# Tuning a nanobody against a Jeotgalibacillus protein-tyrosine-phosphatase

The target is a protein-tyrosine-phosphatase from Jeotgalibacillus.

Target sequence: MTKNYQPLLDQHIWIGGANDAVEANTNEQIDIIFDLRSENQETNTPANRVHLPITDDAAHQDESVKQAVEKVKEAVDEKKKVYFHCSGGKNRTGTLAAALLLEYKKASTVDDAVEKAKAIRPAISPKPEMIDVLRRLYPTNA

Starting nanobody, numbered sequentially along the chain: DVQLQASGGGSVQAGGSLRLSCVASQNISRFSFMGWYRQVPGSQRERVALIISSLAFYAGSVEGRFTISRDNAKNSIYLQMNNLKPEDSAVYYCRATDSDSYWGQGTQVTVSS

Folding the sequences together gives this model.
């Protein structure tokens, strides 16, 4: 049976879409599910799902990605298993996945990080504005 | 086999503060996570704060005003509520989760304008 979510960092971080969160939570014994959307769209969500919104508001967009990276790193430092998702696991999920590959020295440039994230999860497709966010947050890896 | 006792509710004016306490009958390190929920009559309980180990998470409506904390020595979690608003009025419940979920009895918080 093919799973529609993928490990980003083995034993620590899994990524996917909103529809795959419950399966990932159960199969991988996820400690914290980060929902990168700002609104609640489900009424029956797992108790360990918390919002960690990545916004498209230009004034707060960079900070939202930076804070998401910091929160995931804090959880991993505490030895917690993490799943993160947006709706389809494409734009916001791909952006955060690429940022984490840079943070953990698994990619050398923003373009390299995006390509590696796509190799892990082919659905990943950060929008141009998110690529710009990554270049601003990681200027030495641009 | 797990009992949770919530306390610290009361009446305050808007802008005031309250501190809620939840004491567990078991060592709180056994729980995967603990949290605070609130409920107004006719609505579902909504999560206000969650603590997983040392990591704290908050509903957007209370971020920056409320702080969840834990004290393992006292088998307790707390909710410090600052800058209270009338919309914070509710019955507050603590929750602890391992393979099962356990709920405390509620404590009423009433914020008057």
């Amino acid at each position: 049976m093919t799973k529609n979510y993928q490990p980003l960092l083995d034993q620590h971080i899994w990524i996917g879409g909103a529809n795959d969160a419950v399966e990932a939570n159960t199969n991988e014994q996820i400690d914290i599910i980060f929902d990168l959307r700002s609104e609640n769209q489900e009424t029956n969500t797992p108790a360990n799902r918390v919002h960690l919104p990545i916004t498209d508001d230009a004034a707060h967009q960079d900070e939202s990605v930076k804070q998401a990276v910091e929160k995931v790193k804090e959880a991993v430092d505490e030895k917690k298993k993490v799943y993160f998702h947006c709706s389809g696991g494409k734009n916001r999920t791909g952006t955060l996945a690429a940022a984490l590959l840079l943070e953990y020295k698994k990619a050398s440039t923003v373009d390299d990080a995006v390509e590696k994230a796509k190799a892990i999860r082919p659905a990943i497709s950060p929008k141009p504005e998110m690529i710009d966010v990554l270049r601003r947050l990681y200027p030495t890896n641009a | 086999d797990v009992q949770l006792q919530a306390s610290g509710g009361g009446s305050v004016q808007a802008g005031g503060s309250l501190r809620l306490s939840c004491v567990a009958s078991q060592n709180i390190s056994r729980f995967s996570f603990m949290g605070w929920y609130r409920q107004v009559p006719g609505s579902q309980r909504e999560r206000v704060a969650l603590i997983i180990s040392s990591l704290a998470f908050y509903a957007g409506s209370v971020e920056g005003r409320f702080t969840i904390s834990r004290d393992n020595a006292k088998n307790s979690i707390y909710l410090q509520m600052n800058n209270l608003k009338p919309e914070d009025s509710a019955v507050y419940y603590c929750r602890a989760t391992d393979s099962d979920s356990y709920w405390g009895q509620g404590t009423q918080v009433t914020v008057s304008s």

Every structure and effect described here comes from computational prediction, not from measurement.

## CDR2 and the target's strands and helix

The first mutant changes the binder's phenylalanine 57 to tyrosine, and predicted binding is essentially unaltered. Either ring, in CDR2, rests against Ile32, Phe34 and Val50, a hydrophobic patch on the target's strands, and the added hydroxyl brings no new contact. The starting design remains the parent, the best design so far, on which the next mutant is built.

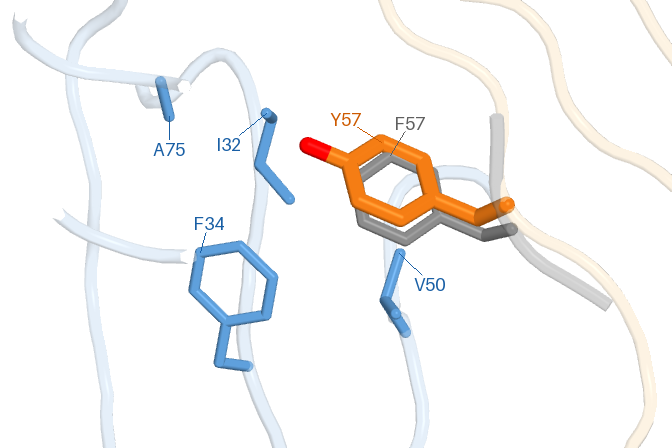
Phenylalanine 57 to tyrosine beside target Ile32, Phe34 and Val50, with the old side chain gray, the new one orange and target residues blue. These views use one predicted model apiece and draw its polar contacts as dashes; a bond that most other predictions lack is treated as absent in the text.

The outcome of changing the binder's leucine 55 to valine is a large loss of predicted binding. Leu55 lies against Glu74, Ala75 and Glu78 on a target helix, where even the glutamates offer nonpolar carbon along their stems. The mutant cannot be placed confidently on the target. Valine is shorter and branches nearer the backbone, so it may fail to reach this surface.

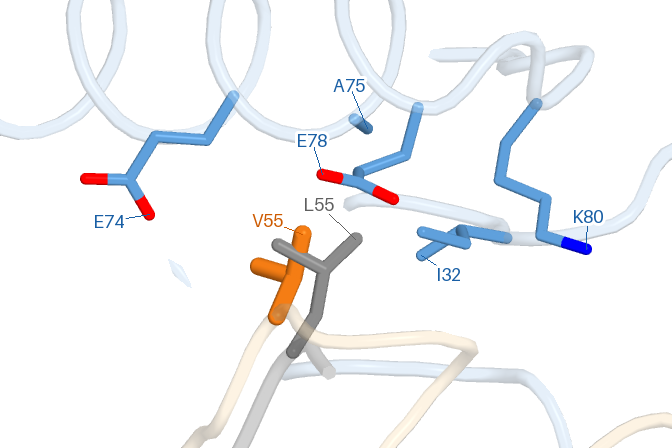
Leucine 55 to valine, with target Glu74, Ala75 and Glu78.

Next come isoleucine 52 to valine and leucine 55 to arginine together; modelled binding drops sharply. In the parent, Ile52 meets target Ile32 and Leu55 meets the helix, but the mutant has no reliable bound position. Arginine might look suited to the glutamates, yet its length and charge may fit poorly against Ala75. This pair alone cannot show which mutation is responsible.

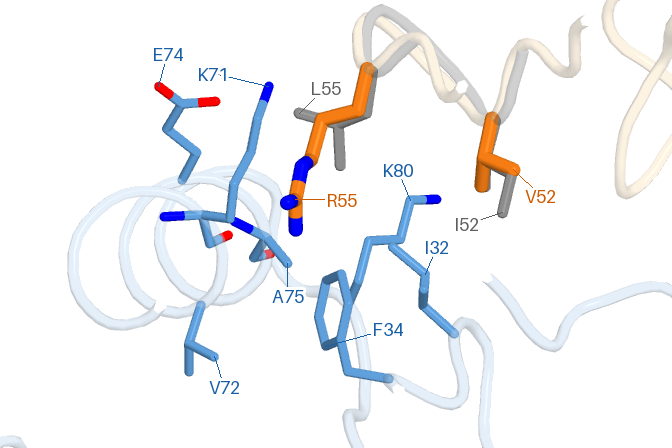
Isoleucine 52 to valine and leucine 55 to arginine, laid onto the parent's pose near target Ile32, Glu74 and Ala75.

## The edge around target Ala47

Following two binder mutations, leucine 50 to tryptophan in CDR2 and arginine 95 to phenylalanine in CDR3, predicted binding is greatly reduced. The parent's Leu50 only grazes target Ala47 and Val50, and its Arg95 just reaches Ala47. Large rings could in principle fill out such light contacts, but here the docking becomes uncertain, and the two effects cannot be separated.

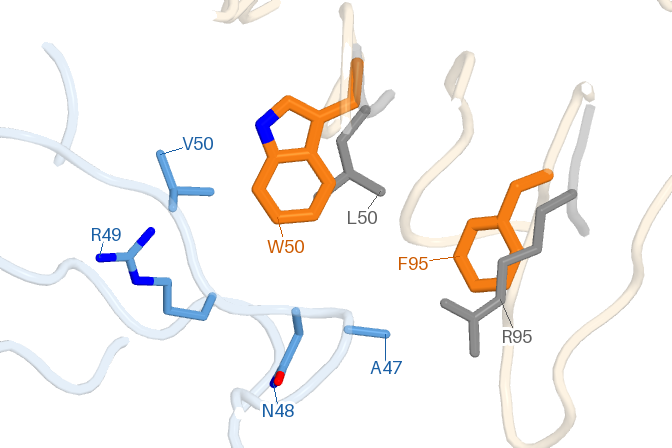
Leucine 50 to tryptophan and arginine 95 to phenylalanine, with target Ala47, Asn48, Arg49 and Val50.

Changing leucine 50 to phenylalanine alone results in a large loss of predicted binding. Leucine's slight contact with target Ala47 and Val50 gives way to a complex too uncertain to interpret. Both mutants with a ring here fare badly, which suggests that a lightly touching side chain need not have spare room around it.

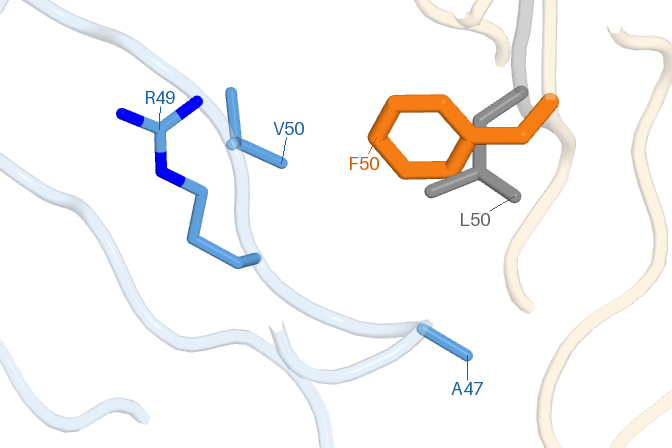
Leucine 50 to phenylalanine, with target Ala47, Arg49 and Val50.

## CDR2 around target Glu78 and the hydrophobic patch

With the binder's serine 53 changed to arginine, modelled binding drops steeply. Ser53 hydrogen bonds to target Glu78, whereas the mutant finds no dependable placement. Arginine could in theory pair with that glutamate, but its bulk, or repulsion from the target's nearby Lys80, may outweigh the attraction.

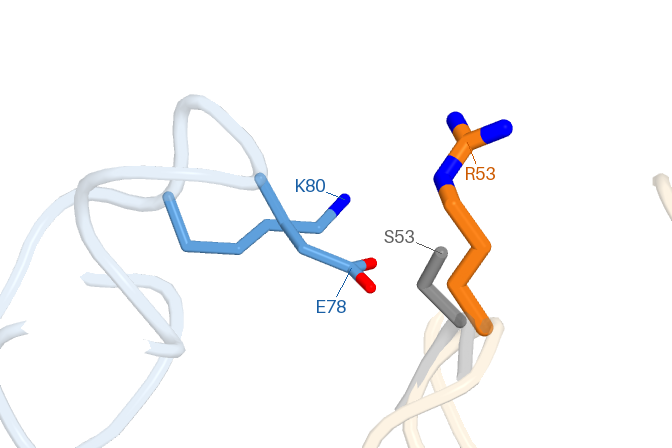
Serine 53 to arginine, with target Glu78 and Lys80.

Following the mutation of serine 54 to lysine, predicted binding is enhanced. The binder's Ser54 also hydrogen bonds to target Glu78, while lysine lies against that residue instead. Its longer reach, perhaps helped by the opposite charge, may suit this spot on the helix. The Lys54 mutant becomes the parent.

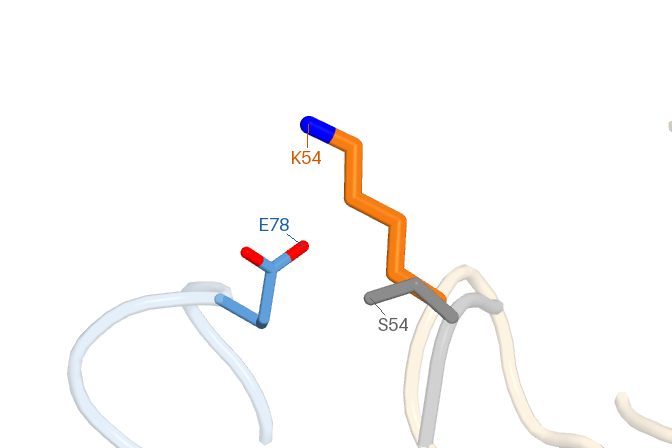
Serine 54 to lysine, with target Glu78.

On this new parent, the outcome of serine 53 to arginine is again a large loss of predicted binding. Ser53 now only brushes target Glu78 and Lys80, yet arginine still leaves the complex poorly defined. With no hydrogen bond left to lose here, the likelier problem is the arginine itself.

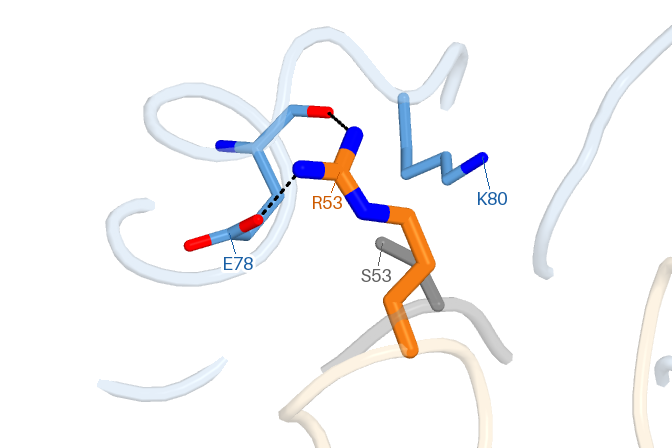
Serine 53 to arginine, shown beside target Glu78 and Lys80.

Phenylalanine 57 to tyrosine is tried alongside Lys54; modelled binding holds steady. Both rings cover target Ile32, Phe34 and Val50, so the patch seems indifferent to the hydroxyl. The parent keeps Phe57.

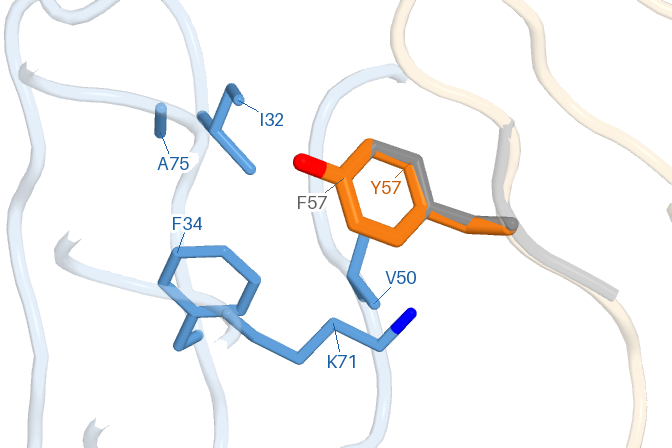
Phenylalanine 57 to tyrosine, with target Ile32, Phe34, Val50, Lys71 and Ala75.

## CDR1 and the target loop

After the binder's phenylalanine 33 is changed to asparagine, predicted binding is greatly enhanced. Phe33, in CDR1, presses against target loop residues Ala47 and Asn48, which asparagine hardly reaches. The contacts alone do not explain the gain. Possibly the ring crowds the loop, and a smaller polar residue lets the rest of the interface settle. Asn33 is carried forward with Lys54.

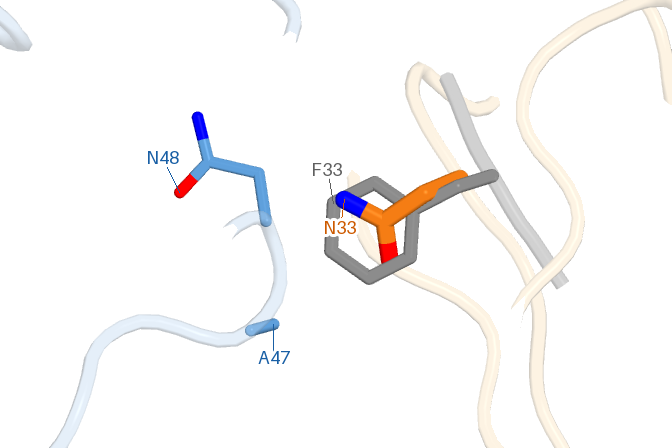
Phenylalanine 33 to asparagine, with target Ala47 and Asn48.

## Across the CDR2 face

Combining serine 53 to glycine with phenylalanine 57 to tyrosine gives a gain in predicted binding. The binder's Ser53 skims target Glu78 and Lys80, Gly53 skims only Lys80, and Tyr57 keeps the same hydrophobic partners as phenylalanine. Glycine may let the loop turn more comfortably. Tyrosine's earlier neutrality hints at that reading, but neither mutation is tested alone on this parent, so the credit belongs to the pair. Both are kept.

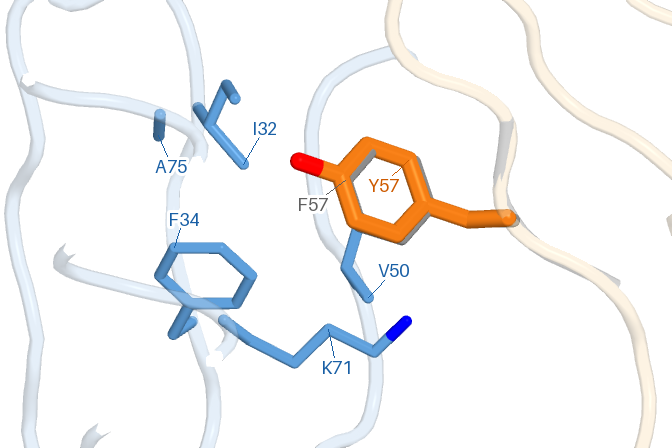
Phenylalanine 57 to tyrosine, shown among target Ile32, Phe34 and Val50.

The next mutant takes leucine 55 to tyrosine; modelled binding falls a long way. The parent's leucine sits against target Glu74, Ala75 and Glu78, and with tyrosine no trustworthy complex emerges. Smaller, charged and aromatic replacements have all appeared in much poorer mutants, suggesting that the helix favors leucine's particular size and shape.

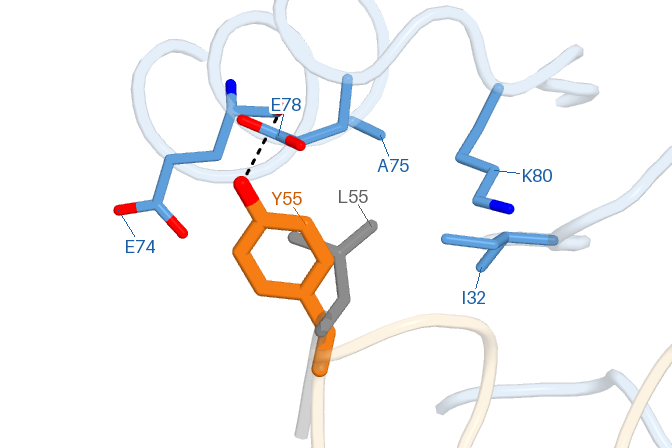
Leucine 55 to tyrosine, with target Glu74, Ala75 and Glu78.

Following the change of lysine 54 to asparagine, predicted binding is about the same. In this parent Lys54 makes only glancing contact with target Glu78, and asparagine forms a hydrogen bond to it. A positive charge therefore seems unnecessary here, at least in this background, which cautions against reading lysine's earlier gain as simple charge pairing. Lys54 stays.

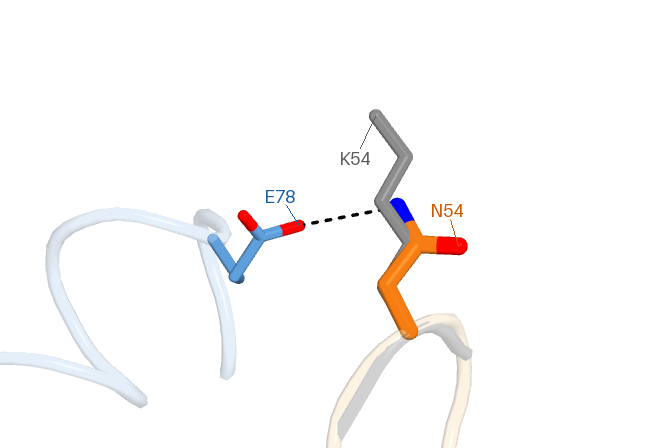
Lysine 54 to asparagine, with target Glu78.

The outcome of tyrosine 57 to tryptophan is a loss of predicted binding. The binder's new ring still lies on target Ile32, Phe34 and Val50, so the contacts offer no direct explanation. The patch may accommodate a single six-membered ring more easily than tryptophan's broader fused rings.

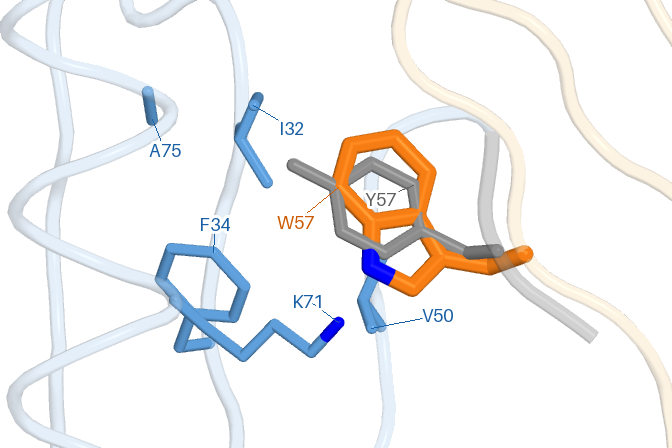
Tyrosine 57 to tryptophan, with target Ile32, Phe34 and Val50.

Isoleucine 52 to leucine is tried together with tyrosine 57 to phenylalanine; modelled binding drops. The parent's Ile52 now touches target Asp31, Ile32 and Lys80, and leucine loses Asp31, while Phe57 keeps tyrosine's partners. Since the two rings were interchangeable earlier, leucine's different branching is a plausible cause, though this mutant does not isolate it.

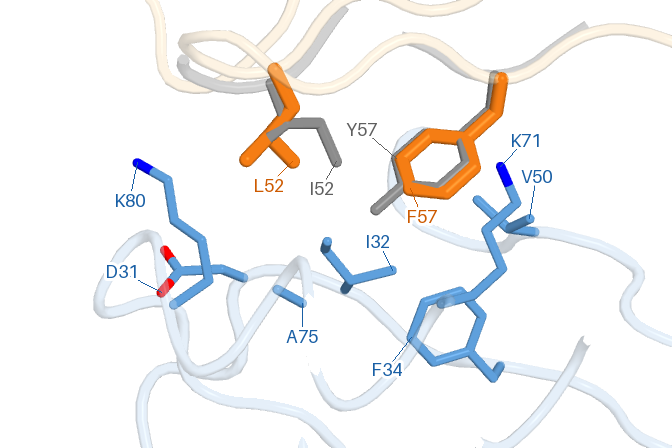
Isoleucine 52 to leucine and tyrosine 57 to phenylalanine, with target Asp31, Ile32, Phe34, Val50 and Lys80.

Following isoleucine 52 to valine alone, predicted binding is essentially unaltered, and the parent stands. Valine keeps target Ile32 and Lys80 and, like leucine, loses Asp31, so that contact seems dispensable. What may matter is the branch next to the backbone that valine shares with isoleucine. The result also points to Arg55 as the trouble in the earlier mutant carrying Val52, although the parent has changed since then.

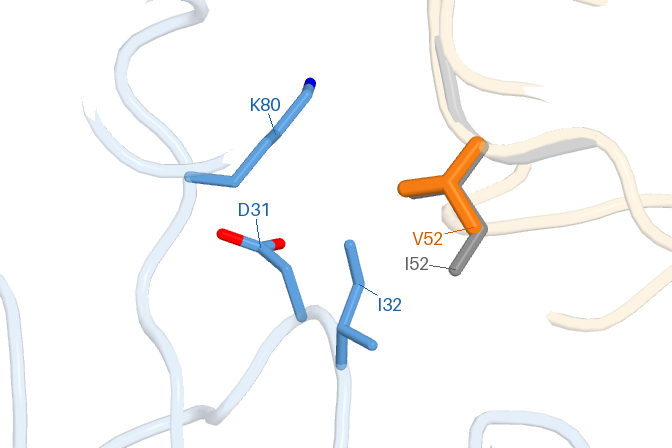
Isoleucine 52 to valine, with target Asp31, Ile32 and Lys80.

## The whole interface

The best design carries phenylalanine 33 to asparagine, serine 53 to glycine, serine 54 to lysine and phenylalanine 57 to tyrosine. Its predicted binding is far better than that of the start, and its interface is modelled with confidence.

Best design: DVQLQASGGGSVQAGGSLRLSCVASQNISRFSNMGWYRQVPGSQRERVALIIGKLAYYAGSVEGRFTISRDNAKNSIYLQMNNLKPEDSAVYYCRATDSDSYWGQGTQVTVSS

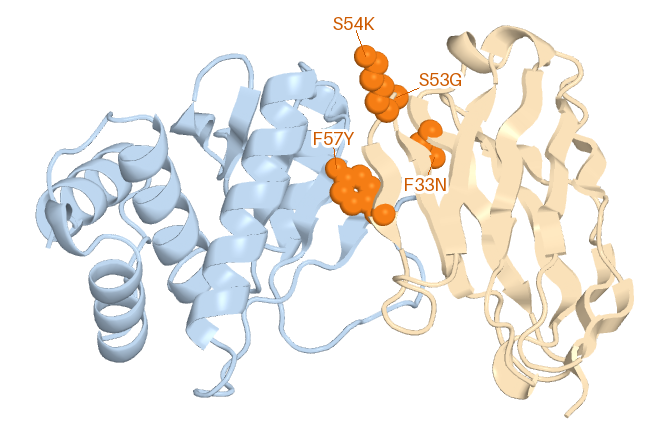
The whole final complex, with the target pale blue, the binder pale orange and side chains that differ from the start as orange spheres.

The predictions favor a binder whose interface rests on three closely fitted CDR2 side chains. Position 52 suits isoleucine or valine against target Ile32 and Lys80. Position 55 suits leucine against the helix at Glu74, Ala75 and Glu78. Position 57 suits phenylalanine or tyrosine over Ile32, Phe34 and Val50. Beside them, the binder's framework Arg47 hydrogen bonds to the backbone of target Ala47 and Arg49, and its CDR3 residues Arg95 and Thr97 rest on Ala47, though no mutant tests these three individually.

Around this core, the predictions prefer asparagine to phenylalanine at binder position 33, glycine at 53 when paired with Tyr57, and a polar residue such as lysine or asparagine at 54, facing target Glu78. They disfavor aromatic rings at 50, arginine at 53, tryptophan at 57, probably leucine at 52, and every replacement tried for Leu55. On this surface, preserving the fit of the core and avoiding rings at its edge is expected to serve better than adding bulk in search of more contact.